Nanobody changes against a Caldisphaera PAD1/JAB1 protease

The target is a putative metal-dependent protease of the PAD1/JAB1 superfamily from Caldisphaera, possibly just one domain of it: MKIVLGNLSIFLNLLLKFEEESAGLLIGSTKDDIIYPIIAMPVENVLKSRVEFLANPYDMVVGHMVAENYKLSVVSLYHTHPYGMPIPSNKDINGMKMWPIPWIIISRKGIRAWILKEDDKPIELELS

The starting binder is a nanobody, numbered sequentially along its chain: EVQLVESGGGLVQAGGSLRLSCVASGITLGNNLMAWYRQPPGNERDWVATIYRDFANYADSVKGRFTVSRDNAKNTLYLQMNSLEPEDTATYYCWDYRYLIWGQGTLVTVSS

In silico complex, binder last:
């Protein structure tokens, strides 16, 4: 499984301007195990925590409704670690158990993509 | 109309097993993210297991005892529950992320 960000990498890097973590959904398509995100849908921190917030079923339904208007799907989650590593935290791993679609983590050290195939062991995905 | 119908619940003694079914209509399950939740009597709804493509994840309380699977030919999601404990007593619900749809649930009661 591979993710092709294209121009979305520019938007995702701009999120590092914020001191707090930013999070959202990526909407796009999947073809031959390659994920093509096209639209970013930011999700505000109106719920309890950024990771638990992304795991909220309501936000996923809204993301799906938006994607259907473009004949696309929700293909990944993203969030920033403005001062950390682009590696899942323990909190991220708990969210990934509930939402085992790809997670993209953005930091000043890079953008890396992860998926949880087995409990507590995230696997890095190829990203370009 | 999208509909999910849970079945297979019942009364079982501790240490026993049950297999829950969730039959979908109006949608195709495919490789989409689906989950099982449960609501113990007088408590909030808790996450139990998620399946996405061939990947499955479980709450710590059920890991090793429960297995989620699906049969796309029957458009059905399953939860195999082994080594049941009284703490597993709950109404069990299946869920599809695309539609925020809950069925009526199926009650599982585990007696000591």
């Amino acid at each position: 499984m591979k993710i092709v960000l294209g121009n979305l990498s520019i938007f995702l890097n701009l999120l590092l301007k914020f001191e707090e973590e930013s999070a959202g959904l990526l909407i796009g398509s999947t073809k031959d195990d390659i994920i093509y995100p096209i639209i970013a849908m930011p999700v505000e921190n109106v719920l309890k925590s950024r990771v638990e917030f992304l795991a909220n079923p309501y936000d996923m339904v809204v993301g799906h409704m938006v994607a259907e208007n473009y004949k696309l799907s929700v293909v990944s989650l993203y969030h920033t670690h403005p001062y950390g590593m682009p590696i899942p935290s323990n909190k991220d791993i708990n969210g990934m158990k509930m939402w085992p679609i790809p997670w993209i983590i953005i930091s000043r050290k890079g953008i890396r993509a992860w998926i949880l195939k087995e409990d507590d062991k995230p696997i890095e995905l190829e990203l370009s | 109309e999208v509909q999910l119908v849970e079945s297979g619940g019942g009364l079982v003694q501790a240490g026993g097993s049950l297999r829950l079914s969730c039959v979908a209509s109006g949608i195709t399950l495919g490789n989409n993210l689906m989950a099982w939740y449960r609501q113990p009597p007088g408590n909030e709804r808790d996450w139990v297991a998620t399946i996405y493509r061939d990947f499955a994840n479980y709450a710590d309380s059920v890991k090793g005892r429960f297995t989620v699977s699906r049969d796309n030919a029957k458009n059905t999601l399953y939860l195999q529950m082994n080594s049941l404990e009284p703490e597993d007593t709950a109404t069990y619900y299946c869920w599809d992320y695309r539609y925020l749809i809950w069925g009526q649930g199926t009650l599982v009661t585990v007696s000591s």

Every structure and outcome here reflects how a computational model sees the interface, and none comes from an experiment.

In the first trial, the binder bearing Tyr52→Ser/Phe55→Ile/Leu100→Tyr is predicted to stick to the target less well than its parent sequence, the starting design. In CDR2, Tyr52 rests on the target's Pro100 and Ile101, and Phe55 on its Ile115 and Lys117. In CDR3, Leu100 meets the target's helical Pro57, Tyr58 and Val61. The variant has no reliable placement, and with all these sites disturbed together, no single change can be blamed.

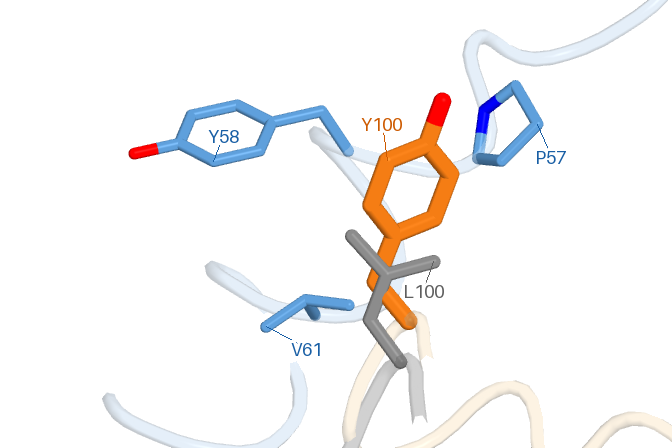
Leu100→Tyr beside the target's Pro57, Tyr58 and Val61, with the old side chain gray, the new one orange and target residues blue. Only one of the repeated predictions is pictured each time, with dashes for its possible hydrogen bonds; only those that persist from model to model count as bonds in the text.

Introduced into the parent sequence, Asn57→Asp produces a large predicted loss in binding. The binder's Asn57, in CDR2, touches the target's Lys97, so an acid might seem a natural partner, yet no convincing complex emerges. The target's Glu118, Asp119 and Asp120 are also in the neighborhood and may repel the added negative charge.

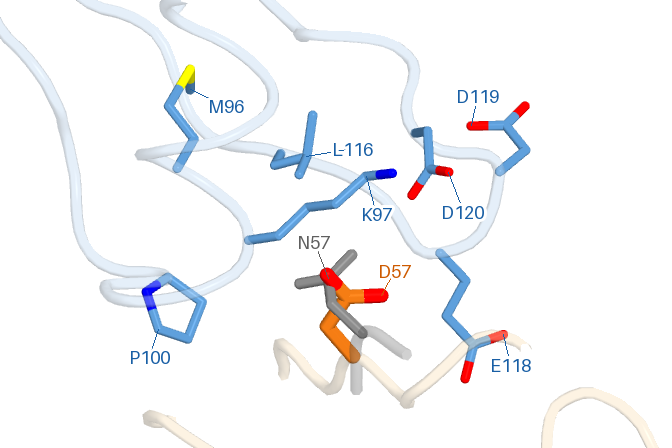
Asn57→Asp with the target's Lys97, Glu118, Asp119 and Asp120.

Compared with the parent sequence, the binder carrying Tyr52→Arg shows essentially no change in predicted affinity. Arginine keeps the contact with the target's Pro100 but gives up Ile101, while small contacts come and go elsewhere. Its long hydrocarbon stem can probably stand in for the ring against the proline. With nothing gained overall, Tyr52 stays.

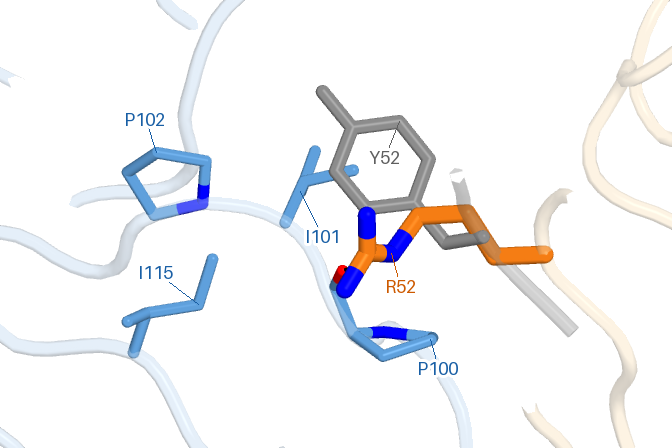
Tyr52→Arg with the target's Pro100, Ile101 and Pro102.

The binder bearing Asn57→Phe is predicted to hold the target better than the parent sequence. Where asparagine reaches only the target's Lys97, the ring also covers its Pro100 and Leu116. A lysine stem, a proline and a leucine make a largely nonpolar surface, which plausibly suits a broad aromatic face. The gain comes despite the loss of a salt bridge from the binder's Lys63 to the target's Asp119. Phe57 joins the parent sequence.

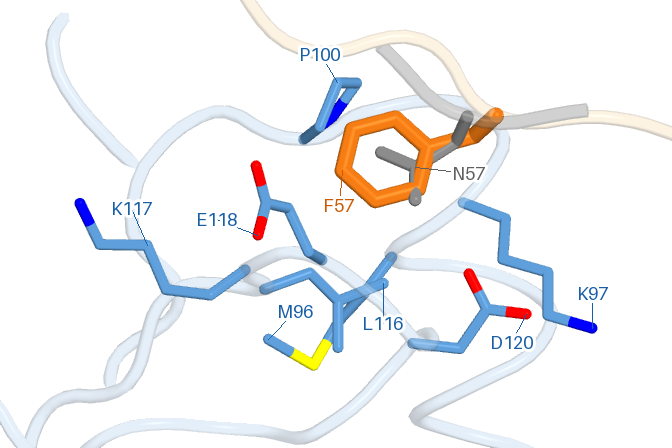
Asn57→Phe with the target's Lys97, Pro100 and Leu116.

Placed in this new parent sequence, Leu100→Gln causes a large loss in computed binding. The binder's Leu100 lies against the target's Tyr58 and Val61, and with glutamine the binder finds no dependable position. The likely reason is that an amide is costly to strip of water and gets little back from such a greasy patch.

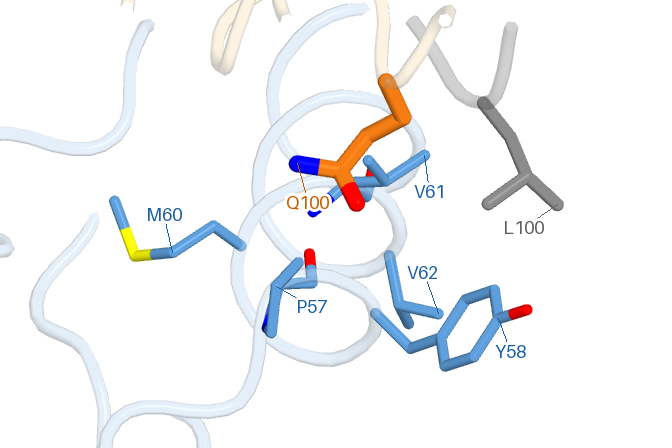
Leu100→Gln, overlaid on the earlier design's pose, with the target's Pro57, Tyr58 and Val61.

Relative to the parent sequence, the binder carrying Phe57→Leu shows a steep drop in predicted affinity. The ring spans the target's Lys97, Pro100 and Leu116, whereas the leucine variant cannot be placed with confidence. Hydrophobicity alone appears insufficient here, and the reach and flatness of the ring probably matter.

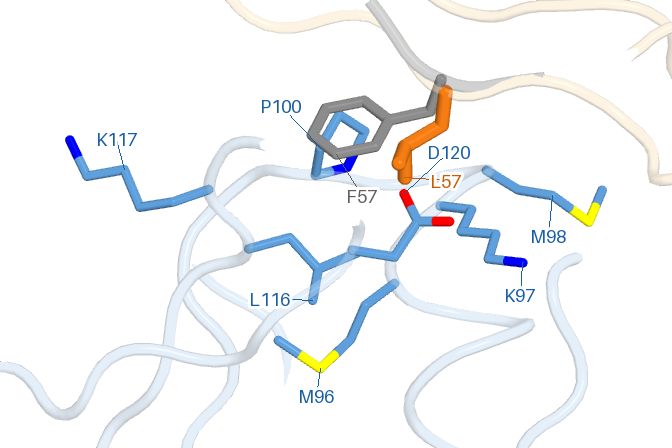
Phe57→Leu, overlaid on the earlier design's pose, with the target's Lys97, Pro100 and Leu116.

With Phe55→Arg, the binder is expected to stick better than the parent sequence. The phenylalanine leans on the target's Lys117 and Glu118. Arginine keeps Glu118, touches Ile115 and hydrogen-bonds to the target backbone at Pro100 and Leu116. Its length and its hydrogen-bond donors seem to let it reach backbone carbonyls that a phenyl ring cannot satisfy. Arg55 is carried forward.

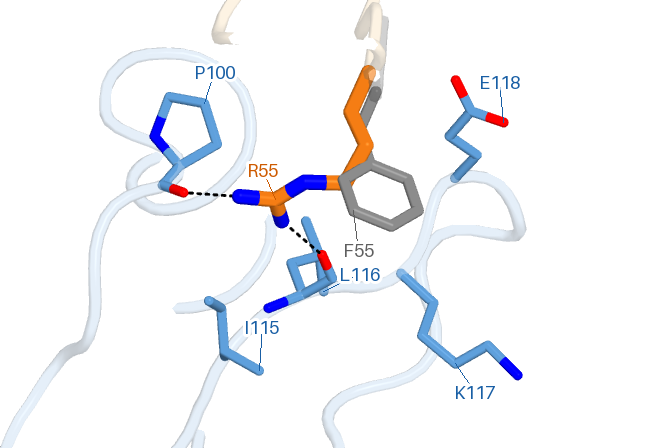
Phe55→Arg with the target's Pro100, Ile115, Leu116, Lys117 and Glu118.

Introducing Arg98→Tyr into the parent sequence brings a large predicted loss in binding. The binder's Arg98, in CDR3, lies along the target's helical His64. Tyrosine could in principle stack against a histidine, but the model yields no trustworthy complex. The contacts do not explain why this loop takes the change so badly.

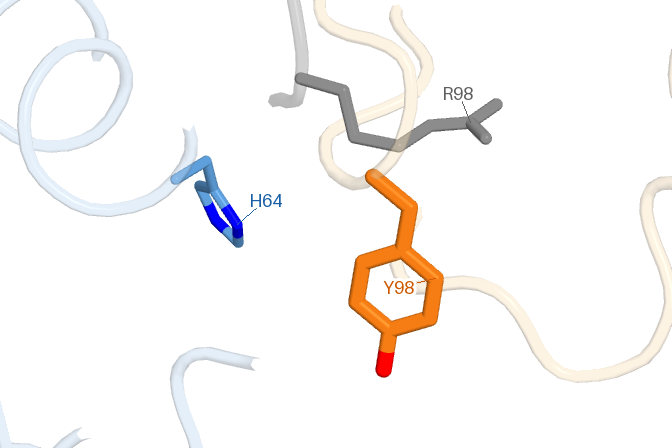
Arg98→Tyr with the target's His64.

In comparison to the parent sequence, the binder carrying Thr50→Tyr/Tyr52→Phe/Arg98→His shows a severe loss of predicted affinity. The binder's Thr50 fits against the target's Met98 and Pro100 and hydrogen-bonds to the Met98 backbone. A tyrosine there could well break that bond and crowd the site. However, the variant has no settled pose, and the other changes also alter side chains that meet the target, at its Pro100, Ile101 and His64, so the cause remains open.

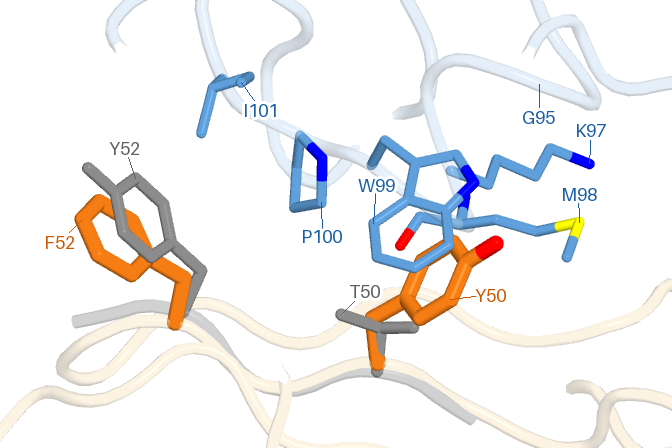
Thr50→Tyr/Tyr52→Phe, overlaid on the earlier design's pose, with the target's Met98, Pro100 and Ile101.

The binder bearing Phe57→Tyr is predicted to stick about as well as the parent sequence. The ring still covers the target's Lys97, Pro100 and Leu116, and the tyrosine adds a hydrogen bond to the Leu116 backbone. Meanwhile the binder's Arg55 loses its own backbone bonds and sits near the target's like-charged Lys117. This looks like an even trade, and Phe57 remains.

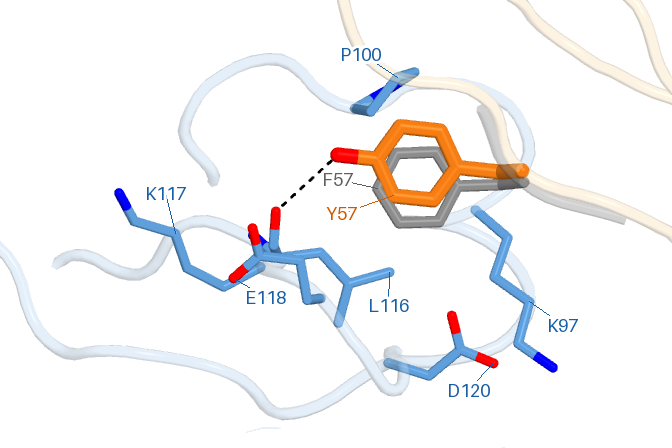
Phe57→Tyr with the target's Lys97, Pro100, Leu116 and Lys117.

Made in the parent sequence, Tyr52→Phe/Phe57→Ile/Tyr99→Asn produces a heavy loss in modelled binding. No reliable pose is found. The binder's Tyr99 only grazes the target's Val61, and position 52 keeps its ring, so the loss of the aromatic at 57 is a natural suspect. That would agree with the leucine result, although this trial does not isolate it.

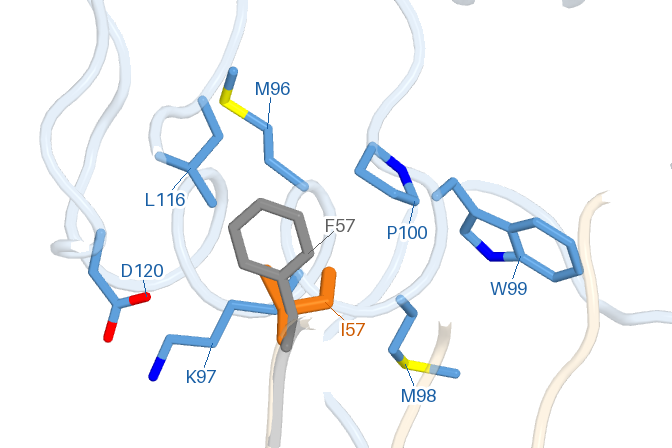
Phe57→Ile, overlaid on the earlier design's pose, with the target's Lys97, Pro100 and Leu116.

Against the parent sequence, the binder carrying Tyr52→Phe/Phe57→Asn/Tyr97→Asn shows a large fall in predicted affinity. Phe52 keeps the target's Pro100 but not Ile101. Asn57 hydrogen-bonds to the backbone of the target's Lys97 but leaves Pro100 and Leu116. In CDR3, Asn97 bonds to the target's His64 and still touches Trp99, but gives up Met60. The new hydrogen bonds apparently cannot repay the combined loss of nonpolar contact.

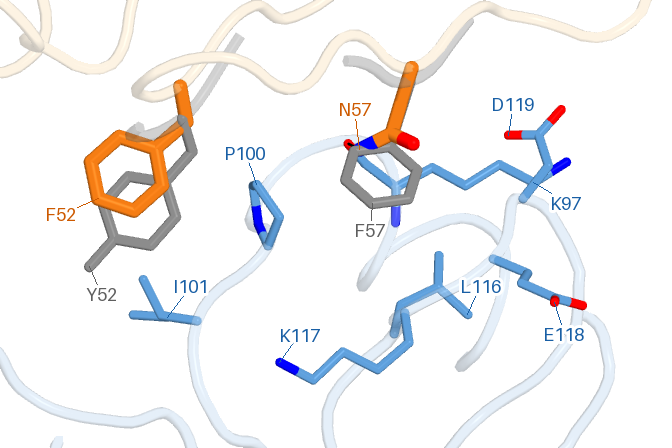
Phe57→Asn/Tyr52→Phe with the target's Lys97, Pro100, Ile101 and Leu116.

With Arg98→Lys, the binder is predicted to stick less well than the parent sequence. Arginine's contact along the target's His64 gives way to a hydrogen bond from the binder's backbone. The binder's Trp95 also loses the target's Trp99, and its Leu100 trades Tyr58 for His64. Since the charge is unchanged, the flat guanidinium group may be what helps seat this version of the loop.

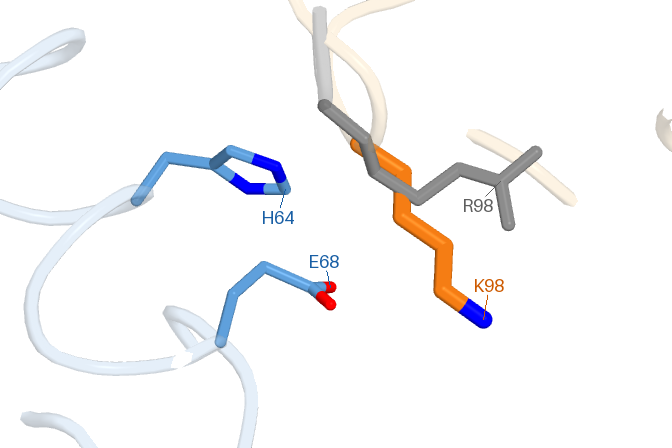
Arg98→Lys, with the old binder overlaid on the new pose, beside the target's His64 and Glu68.

Introduced into the parent sequence, Asp54→Asn/Arg55→Ser/Trp95→Phe produces a large computed loss in binding. Position 54 just brushes the target's Glu118 either way. Ser55 still touches Glu118 but makes none of arginine's backbone bonds. Trp95, in CDR3, contacts the target's Pro57 and Trp99, whereas Phe95 only skims its Leu54, and the whole binder shifts. Shortening side chains in both loops probably loosens the fit, though their shares cannot be separated.

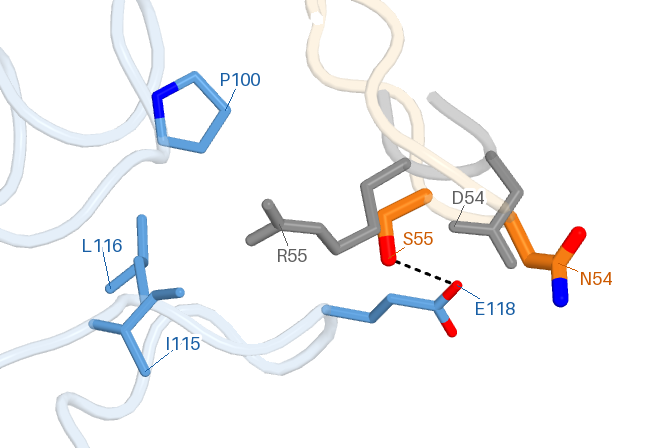
Arg55→Ser/Asp54→Asn with the target's Pro100, Ile115, Leu116 and Glu118.

Compared with the parent sequence, the binder carrying Tyr97→Ile/Arg98→Tyr/Tyr99→Thr shows a gain in predicted affinity. Tyr97 rests on the target's Met60 and Trp99, while Ile97 meets His64 instead. Tyr98 also lies against His64 and hydrogen-bonds to the target's Glu68, and Thr99 stays at the fringe of Val61. The binder's Trp95 picks up the target's Met60, and its Leu100 picks up Met65. Arg98→Tyr fared very poorly alone, so smaller neighbors may be what lets this ring settle against the helix. All three changes enter the parent sequence together.

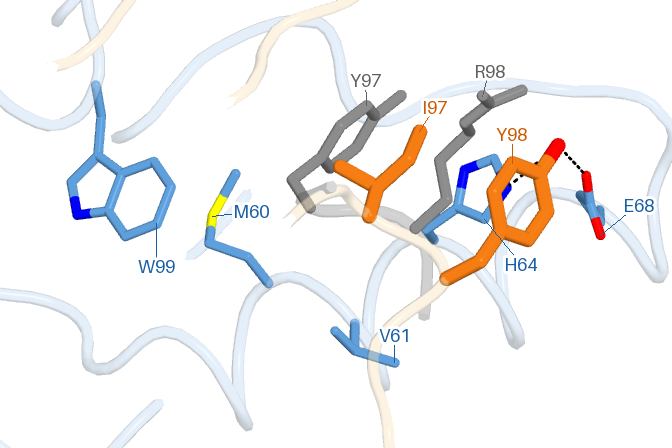
Tyr97→Ile/Arg98→Tyr with the target's Met60, His64, Glu68 and Trp99.

The binder bearing Arg53→Leu is expected to stick about as well as the parent sequence. In the starting design this CDR2 arginine forms a salt bridge with the target's Asp33, but in the present complex neither it nor leucine makes a lasting contact. That probably explains the indifference to charge, and Arg53 is left in place.

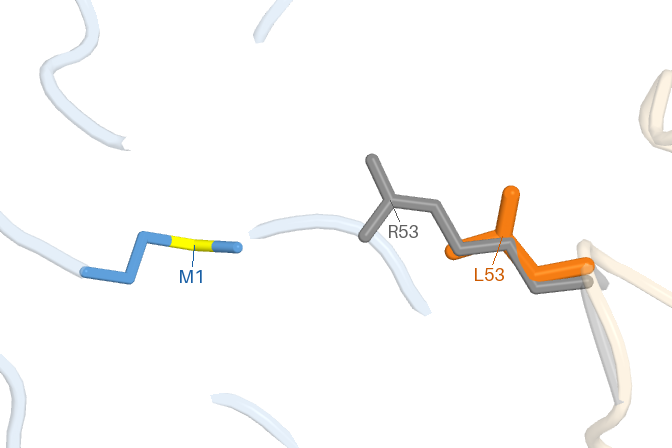
Arg53→Leu with the target's Met1.

In the parent sequence, Arg55→Leu/Phe57→Asp/Trp95→His produces a large predicted loss in binding. Leucine's side chain cannot make Arg55's bonds to the target backbone, and aspartate replaces the ring over the target's Lys97, Pro100 and Leu116. Histidine is smaller and more polar than Trp95, which now spans the target's Pro57, Met60, Val61 and Trp99. Any of these could contribute, and the variant has no credible pose to tell them apart.

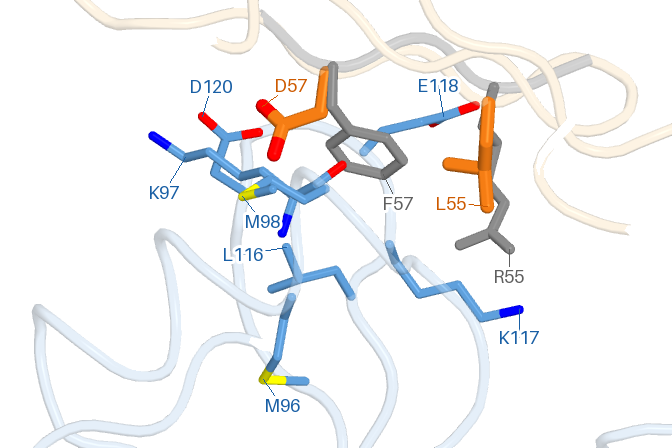
Phe57→Asp/Arg55→Leu, overlaid on the earlier design's pose, with the target's Lys97, Leu116, Lys117 and Glu118.

Relative to the parent sequence with its remodelled CDR3, the binder carrying Phe57→Tyr shows no real change in predicted affinity. Tyrosine keeps the ring contacts and hydrogen-bonds to the target backbone at Leu116 and Lys117. Once again the binder's Arg55 loses its backbone bonds and lies close to the target's Lys117. The two binder side chains seem to compete for the same stretch of backbone, and Phe57 is retained.

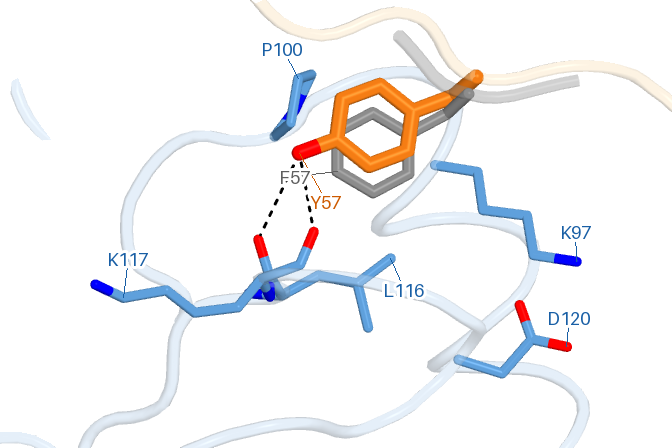
Phe57→Tyr with the target's Lys97, Pro100, Leu116 and Lys117.

With Thr99→Gly, the binder is predicted to stick far less well than the parent sequence. Both residues make only glancing contact with the target's Val61, but the binder's neighboring Tyr98 loses its hydrogen bond to the target's Glu68. Glycine may leave CDR3 too flexible to hold that ring in place, so a residue can matter while contributing little direct contact.

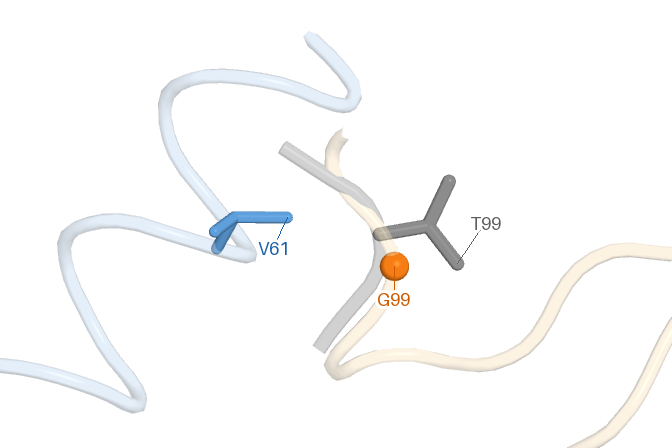
Thr99→Gly with the target's Val61.

The best design overall carries Phe55→Arg/Asn57→Phe/Tyr97→Ile/Arg98→Tyr/Tyr99→Thr. It has a confidently modelled interface and is predicted to bind far better than the starting nanobody.

Its sequence is: EVQLVESGGGLVQAGGSLRLSCVASGITLGNNLMAWYRQPPGNERDWVATIYRDRAFYADSVKGRFTVSRDNAKNTLYLQMNSLEPEDTATYYCWDIYTLIWGQGTLVTVSS

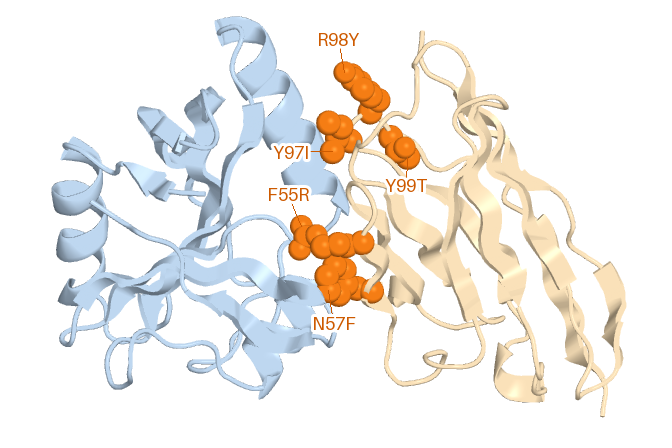
The whole final complex, with the target pale blue, the binder pale orange and the side chains that differ from the start as orange spheres.

The predictions favor a binder that covers two adjoining parts of this target. Around the target's Lys97, Pro100 and Leu116, they favor an aromatic ring at binder position 57, either phenylalanine or tyrosine, and arginine at 55, which can reach the target backbone. Position 52 accepts tyrosine or arginine against the target's Pro100. The binder's Thr50 bonds to the backbone of the target's Met98, supported by framework Trp47 and by a salt bridge from Asp60 to the target's Lys97, though none of these three was tested alone.

Along the target's helical face from Pro57 to Glu68, the predictions favor nonpolar cover from the binder's Trp95 and Leu100, with Tyr98 reaching the target's His64 and Glu68 when flanked by Ile97 and Thr99. Tryptophan at 95 is supported by its contacts and by combined changes only, while position 53 appears tolerant. The changes to avoid, on these predictions, are aspartate or leucine at 57, glutamine at 100, glycine at 99, and lysine or tyrosine at 98 while the original tyrosines flank it. Extra hydrogen bonds are not expected to help when they displace existing ones or come at the cost of nonpolar contact.